Nanobody substitutions against a Tox-MPTase4 domain-containing protein

A tryptophan, set beside a lysine in a helix, marked the site studied on this Tox-MPTase4 domain-containing protein from Flavobacteriaceae. The binder was a 115-residue nanobody. Every structure and outcome below came from computation, and none from an assay.

Target sequence: MIKNSTELIAFHEMSHVKHFEEVGEVVYKNLKDLDKEMYVWKQILNNRSKWTKVELNDALKSINRLRVKKYDLEPIKIK

Starting nanobody: QVQLQESGGGLVQAGGSLRLSCAVSGISVSKLSVYWYRQAPGKQRELVAIILILGDTLYADSAKGRFTISRDNTKNTVYLQMDNLKPEDTAVYYCNAQGPIEDYWGQGTQVTVSS

Predicted complex (target, then binder):
């Protein structure tokens, strides 16, 4: 594993908090892990200038593992 | 290029019904999660309903039991059926479609519910 930065981990958790605040408790509690992690992915991508290529690729691999392995969805590709 | 166009708004008496449409062009709607939001004058924009990529539907408390979100992949359109409308449902309604790397918004459609 490439060592994750403390900043990326904190950002990931704060993105979950932001998501909860945006959609409210009732909706948030009924979201699947896919939907919660997709929101975090979008936050990471939208703030990509904060991350190294390695960090961004690790986040991409993480969301794609969930999408492909658990939900049989196409992997996300970025350039 | 992806475009979202809301339609179906208008003036309706309390207790009435409207069906809003969010027509999507440029991408298959089956690849998107679609959110309906609304914003009344002087209020913050609020979530109304969601249809997720896998087809699950979720509703804010204000919509539960009265509104139904659905998706028609052959017409590439998401609908919000609004029944038993109340004056407090008066707002501009927006669809928001979220792709894996994109975030698309429509221009909104006005719903006005008279008492």
């Amino acid at each position: 594993m490439i060592k994750n930065s403390t900043e990326l981990i904190a950002f990931h958790e704060m993105s979950h908090v932001k998501h909860f605040e945006e959609v409210g408790e009732v909706v948030y509690k009924n979201l699947k892990d896919l939907d919660k992690e997709m929101y975090v992915w979008k936050q990471i991508l939208n703030n990509r200038s904060k991350w190294t290529k390695v960090e961004l690729n690790d986040a991409l691999k993480s969301i794609n593992r969930l999408r492909v392995k658990k939900y049989d969805l196409e992997p996300i590709k970025i350039k | 290029q992806v475009q979202l166009q809301e339609s179906g708004g208008g003036l309706v008496q309390a207790g009435g019904s409207l069906r809003l449409s969010c027509a999507v062009s440029g991408i298959s709607v089956s690849k998107l999660s679609v959110y309906w939001y609304r914003q009344a004058p002087g209020k913050q924009r609020e979530l109304v309903a969601i249809i997720l990529i896998l087809g699950d539907t979720l509703y804010a408390d204000s919509a539960k039991g009265r509104f139904t979100i659905s998706r028609d992949n052959t017409k590439n359109t998401v609908y919000l059926q609004m029944d038993n409308l109340k004056p407090e449902d008066t707002a501009v309604y927006y669809c928001n479609a979220q792709g894996p790397i994109e975030d698309y918004w429509g221009q909104g459609t006005q719903v006005t519910v008279s008492s």

Numbering runs sequentially along each chain and follows no antibody scheme. In the starting model, the binder's CDR2 lay against target Asn30, Leu31, Lys32, Asp35 and Tyr71, while CDR3 met Trp41, Lys42, Leu45 and Ile76. Each variant carried one binder substitution and was compared with the baseline, the best design up to that point.

Asp103Glu lengthened a CDR3 residue that only grazed target Lys42. The predicted verdict was a greatly impaired binder. No reliable pose emerged, and so slight an original contact did not explain the loss.

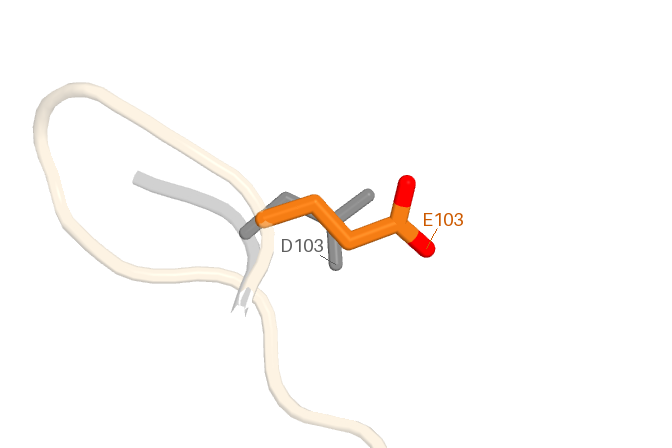
Asp103Glu laid onto the earlier pose, with the old side chain gray and the new one orange; target residues, otherwise blue, are too distant to be drawn. Each close-up shows one of several predicted models, with close polar atoms joined by dashes; the text counts only contacts that most of the models share.

Leu54Phe replaced a CDR2 leucine that rested against target Tyr71. When it was modeled, the complex was severely destabilized. The nanobody could not be placed with confidence, perhaps because a rigid ring did not fit where the smaller leucine had.

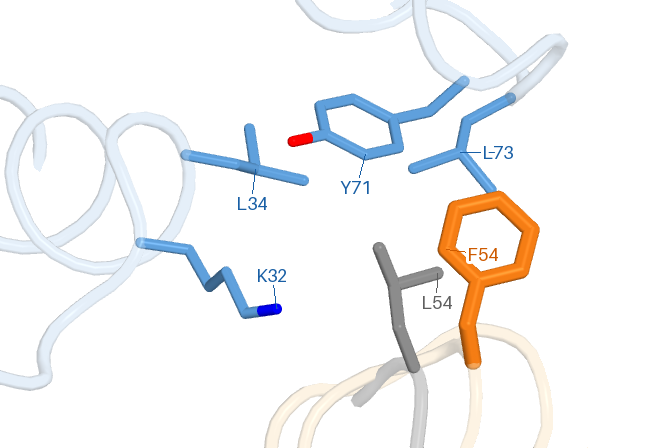
Leu54Phe with target Lys32, Leu34, Tyr71 and Leu73.

Ile101Leu shifted the branch point of a CDR3 side chain lying on target Leu45. Set against the baseline, this variant was predicted to be a far weaker binder. Its pose was uncertain. Since the two residues are isomers, shape probably mattered more than size.

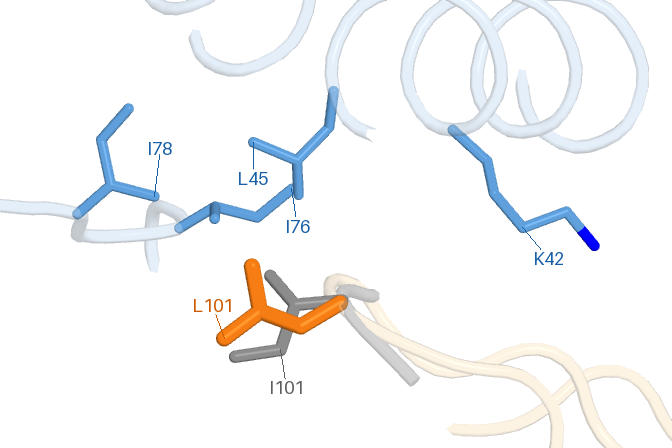
Ile101Leu with target Lys42, Leu45, Ile76 and Ile78.

Ile50Thr put a smaller, polar residue at a CDR2 position that brushed target Val27. The variant was expected to bind much more strongly, and it became the baseline. Thr50 made no consistent target contact, but binder Pro100 now packed against target Met38, and binder Asp56 came near the like-charged target Asp35. The benefit may have been indirect, with less bulk letting the surfaces settle together.

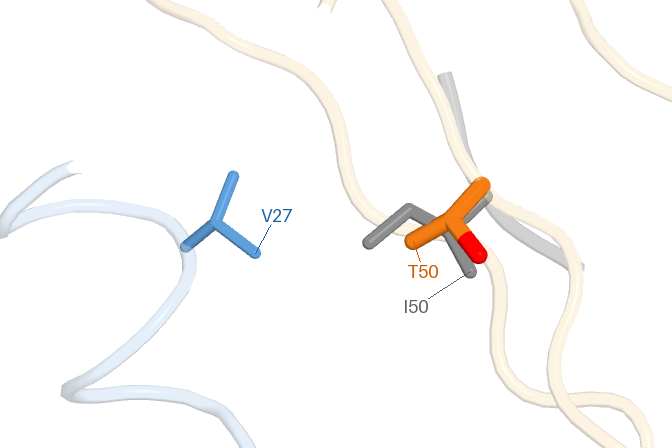
Ile50Thr with target Val27.

The binder, now carrying Thr50, was again changed by Asp103Glu, where the aspartate still skimmed target Lys42. What followed for predicted binding was a large impairment. Once more there was no dependable pose, suggesting that the extra length was poorly tolerated in either background, even with the charge preserved.

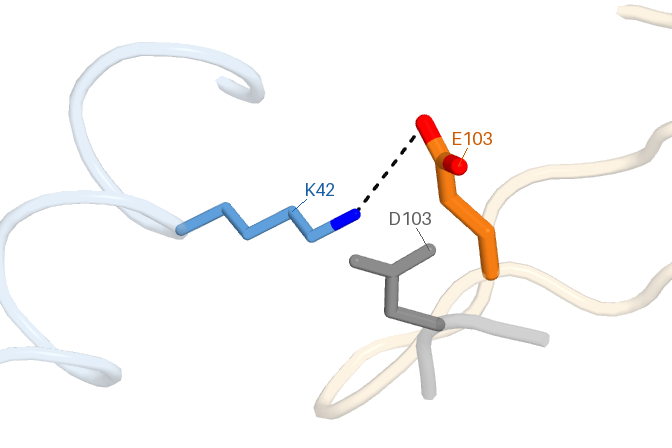
Asp103Glu with target Lys42.

Gly99Lys added a long, positive side chain to a CDR3 residue whose backbone hydrogen-bonded to target Lys42. The computed verdict was a much poorer binder. No convincing arrangement was found. The lysines may have repelled each other, or the loop may have needed glycine's backbone freedom.

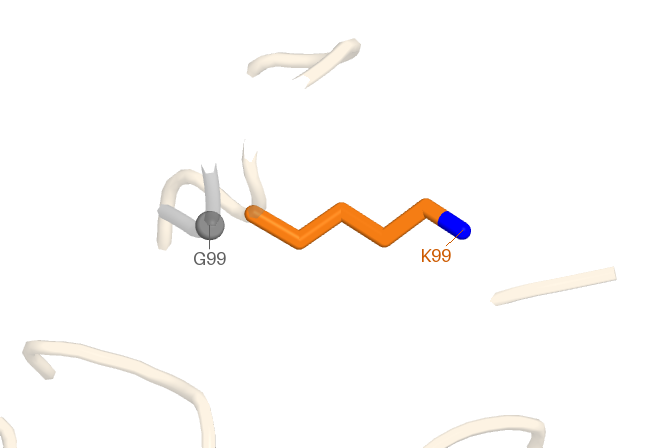
Gly99Lys laid onto the earlier pose, with no target residue near enough to be drawn.

Leu58Tyr enlarged a CDR2 residue nestled against target Val27, Asn30 and Leu31. In the model, the complex was strongly destabilized. The pose became unreliable, plausibly because this patch lacked room for an aromatic ring.

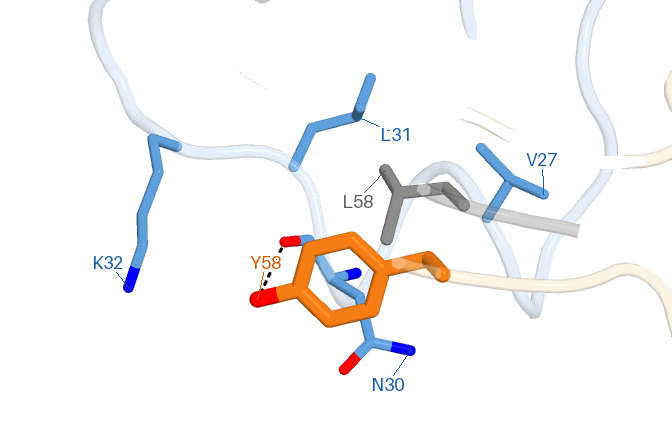
Leu58Tyr with target Val27, Asn30, Leu31 and Lys32.

Ile101Val trimmed one carbon from the side chain touching target Leu45. The variant was predicted to be roughly equivalent to the baseline and was not adopted. Valine kept the Leu45 contact. Like isoleucine and unlike leucine, it branches at the beta carbon, which may be the shape this position preferred.

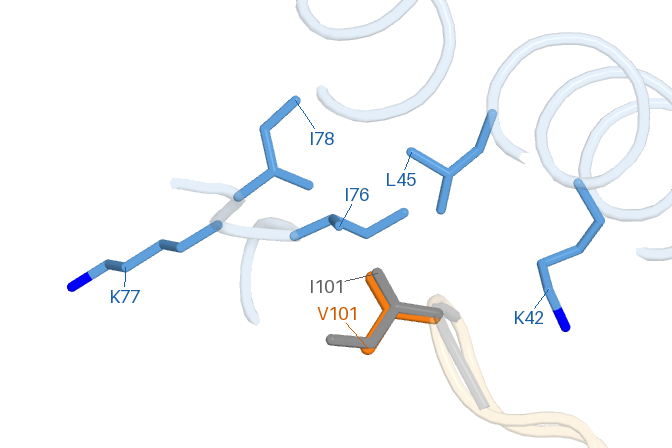
Ile101Val with target Lys42, Leu45, Ile76, Lys77 and Ile78.

Leu52Gly removed a CDR2 side chain that pressed on target Asp35. The variant was expected to bind more strongly and was carried forward. Gly52 hardly reached Asp35, and binder Pro100 lost its packing with target Met38. However, binder Tyr35 gained a hydrogen bond to target His19 and packing against Val23, while binder Ile53 met target Leu34. Clearing a hydrophobic group away from a carboxylate probably let these other residues engage.

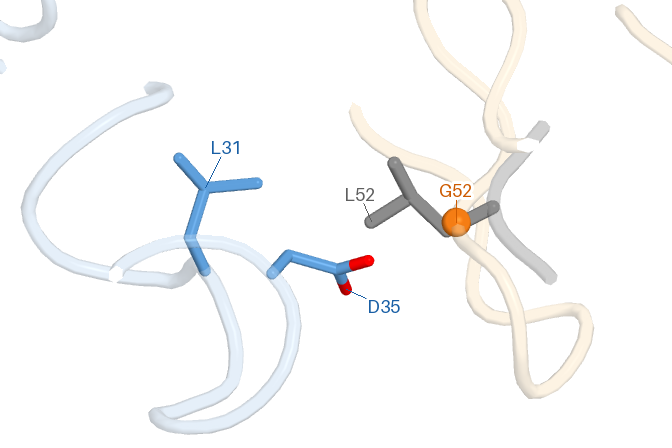
Leu52Gly with target Leu31 and Asp35.

The binder was next changed by Leu58Val, shortening the residue on target Val27, Asn30 and Leu31. The predicted consequence was impaired binding. Valine retained those contacts, but binder Ile53 lost its backbone hydrogen bond to target Asp35. Together with the tyrosine result, this suggested that leucine held CDR2 at a suitable distance.

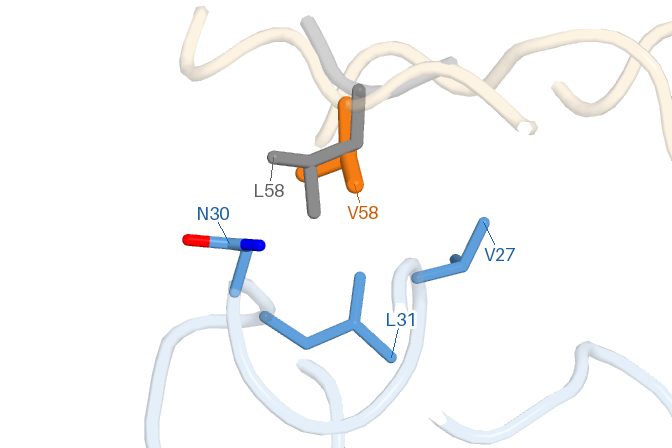
Leu58Val with target Val27, Asn30 and Leu31.

Ile101Glu introduced a charge where isoleucine lay against target Leu45. The modeled verdict was an impaired binder. Glutamate still touched Leu45, but the backbone hydrogen bond from binder Glu102 to target Lys42 disappeared. A charged side chain without beta branching probably suited this hydrophobic spot poorly.

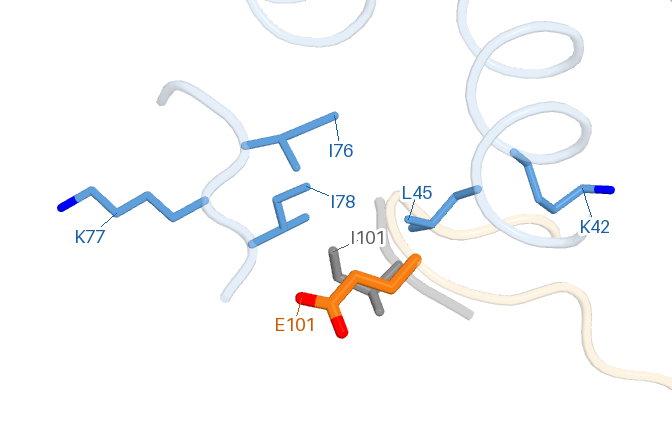
Ile101Glu with target Lys42, Leu45, Ile76, Lys77 and Ile78.

Gln98Gly stripped the side chain from a CDR3 residue in faint contact with target Tyr39 and Lys42. When it was modeled, the complex was greatly destabilized. No trustworthy pose remained, possibly because a glycine next to Gly99 left the loop too flexible.

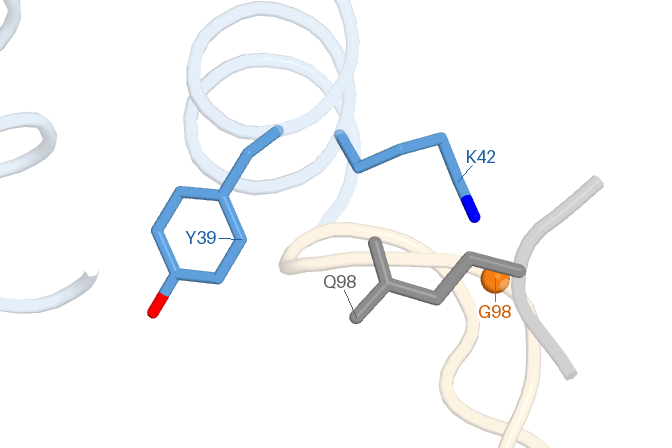
Gln98Gly laid onto the earlier pose, with target Tyr39 and Lys42.

Pro100Tyr replaced the CDR3 proline that made a backbone hydrogen bond to target Trp41 and leaned on Ile76. Compared with the baseline, the variant was a far weaker binder in the prediction. Both contacts survived, and binder Gln98 gained packing against target Lys42, but binder Glu102 lost its backbone bond to that lysine. Proline's rigidity may have been shaping the loop.

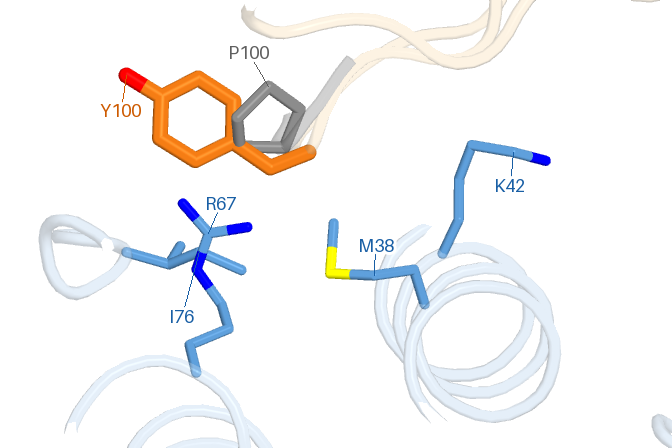
Pro100Tyr with target Met38, Lys42, Arg67 and Ile76.

Ile53Val shortened a CDR2 residue that packed against target Leu34 and Met38 and formed a backbone hydrogen bond to Asp35. The variant was expected to bind much less strongly. Valine only grazed target Leu34 and Leu73, and binder Tyr35 lost its hold on target His19 and Val23. Isoleucine's extra carbon apparently helped seat more than its own loop.

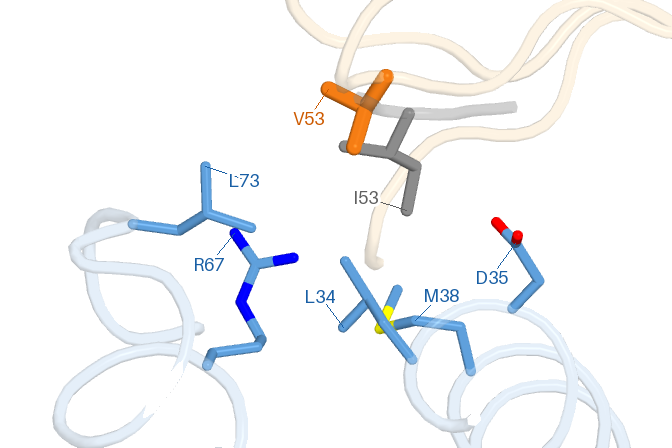
Ile53Val with target Leu34, Asp35, Met38, Arg67 and Leu73.

The binder was changed by Pro100Leu, placing a flexible aliphatic residue where proline met target Trp41 and Ile76. A large impairment of predicted binding followed. Those contacts persisted, and binder Asp103 gained a salt bridge to target Lys42, while binder Glu102 again lost its backbone bond. As with tyrosine, the likely cost was the loss of proline's backbone constraint.

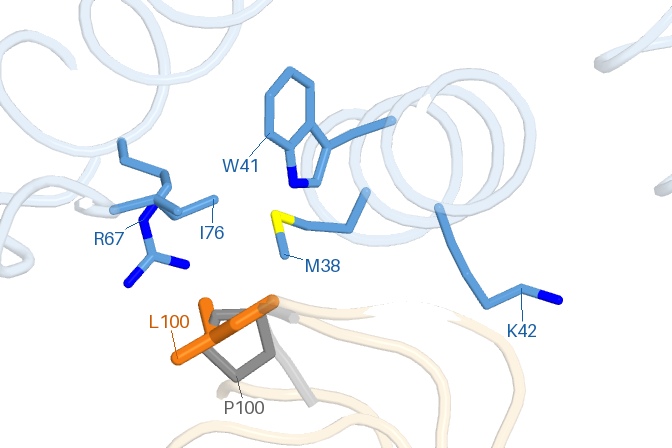
Pro100Leu with target Met38, Trp41, Lys42, Arg67 and Ile76.

Gly99Asp put a negative charge on the residue whose backbone bonded to target Lys42. The predicted verdict was a severely impaired binder. That bond held, and binder Asp61 and Pro100 gained packing against target Val26 and Met38, respectively. However, binder Tyr35 lost target His19 and Val23, and binder Ile53 lost its packing with target Leu34. Since both charges fared badly here, the position probably needed glycine's small size or backbone freedom.

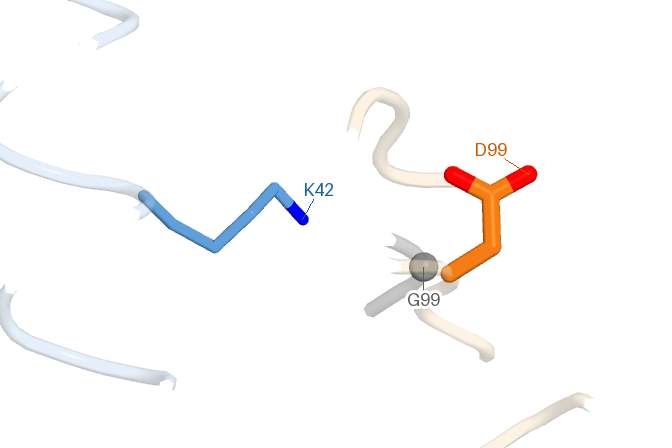
Gly99Asp with target Lys42.

Gln98Leu placed a hydrophobic residue of similar size where glutamine lightly touched target Tyr39 and Lys42. When it was modeled, the complex was stabilized, and the variant became the baseline. Leucine touched the same residues just as lightly, and binder Gly99 and Glu102 lost their backbone bonds to Lys42, so the contacts did not explain the gain. Given the glycine result, bulk here may have supported the loop. Losing the Glu102 bond was evidently not always harmful.

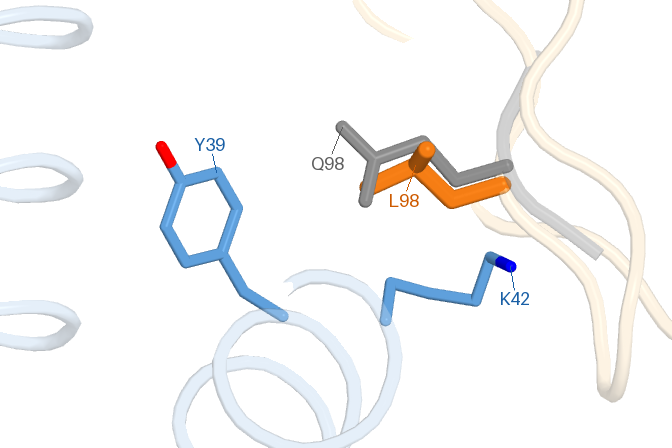
Gln98Leu with target Tyr39 and Lys42.

Tyr35Leu replaced the CDR1 tyrosine that hydrogen-bonded to target His19 and rested on Val23. Set against the baseline, this variant was predicted to be a much weaker binder. Leucine scarcely reached Val23, and hydrogen bonds from binder Ile101 and Asp103 to target Lys42 and Asn46, respectively, also vanished. Tyrosine's reach and hydroxyl probably steadied the wider interface.

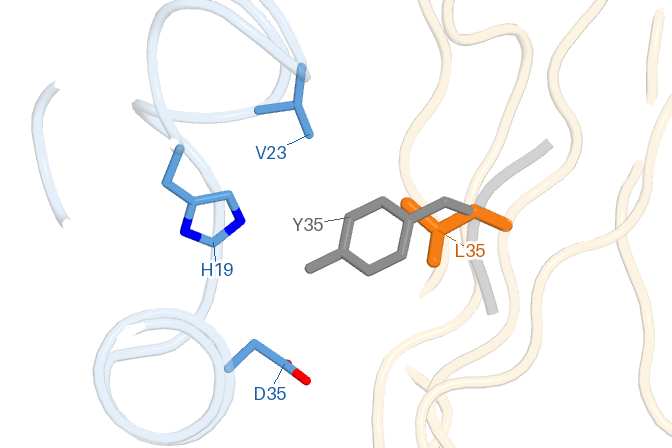
Tyr35Leu with target His19, Val23 and Asp35.

The best design overall was Ile50Thr+Leu52Gly+Gln98Leu. It was predicted to bind far better than the starting nanobody, and its interface was modeled with confidence.

Final nanobody: QVQLQESGGGLVQAGGSLRLSCAVSGISVSKLSVYWYRQAPGKQRELVATIGILGDTLYADSAKGRFTISRDNTKNTVYLQMDNLKPEDTAVYYCNALGPIEDYWGQGTQVTVSS

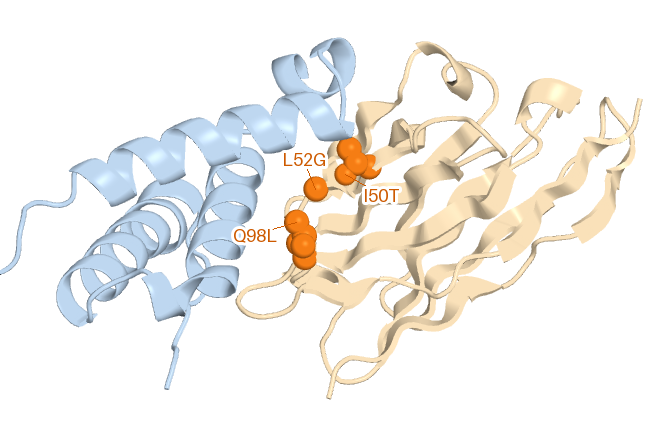
The final complex, with the target pale blue, the binder pale orange and the side chains that differ from the start as orange spheres.

The predictions favored closely fitted aliphatic side chains on this target's hydrophobic patches: binder Ile53 on target Leu34 and Met38, binder Leu54 on Lys32, Leu34 and Tyr71, binder Leu58 on Val27, Asn30 and Leu31, and isoleucine or valine at binder position 101 on Leu45. Framework Leu47, never varied, covered target Val23 and Val27. The favored hydrogen-bonding residues were binder Tyr35 at target His19, binder Asp103 at target Asn46, and binder Pro100 through its backbone at target Trp41. The backbones of binder Ile53 and Ile101 also bonded to target Asp35 and Lys42, respectively.

Around these contacts, the predictions preferred small residues at binder positions 50 and 52, leucine at 98 and glycine at 99. They disfavored aromatic rings at 54 and 58, shorter side chains at 35, 53 and 58, charges at 99 and 101, leucine at 101, glutamate at 103, and substitutions likely to loosen CDR3, such as introducing glycine at 98 or replacing Pro100.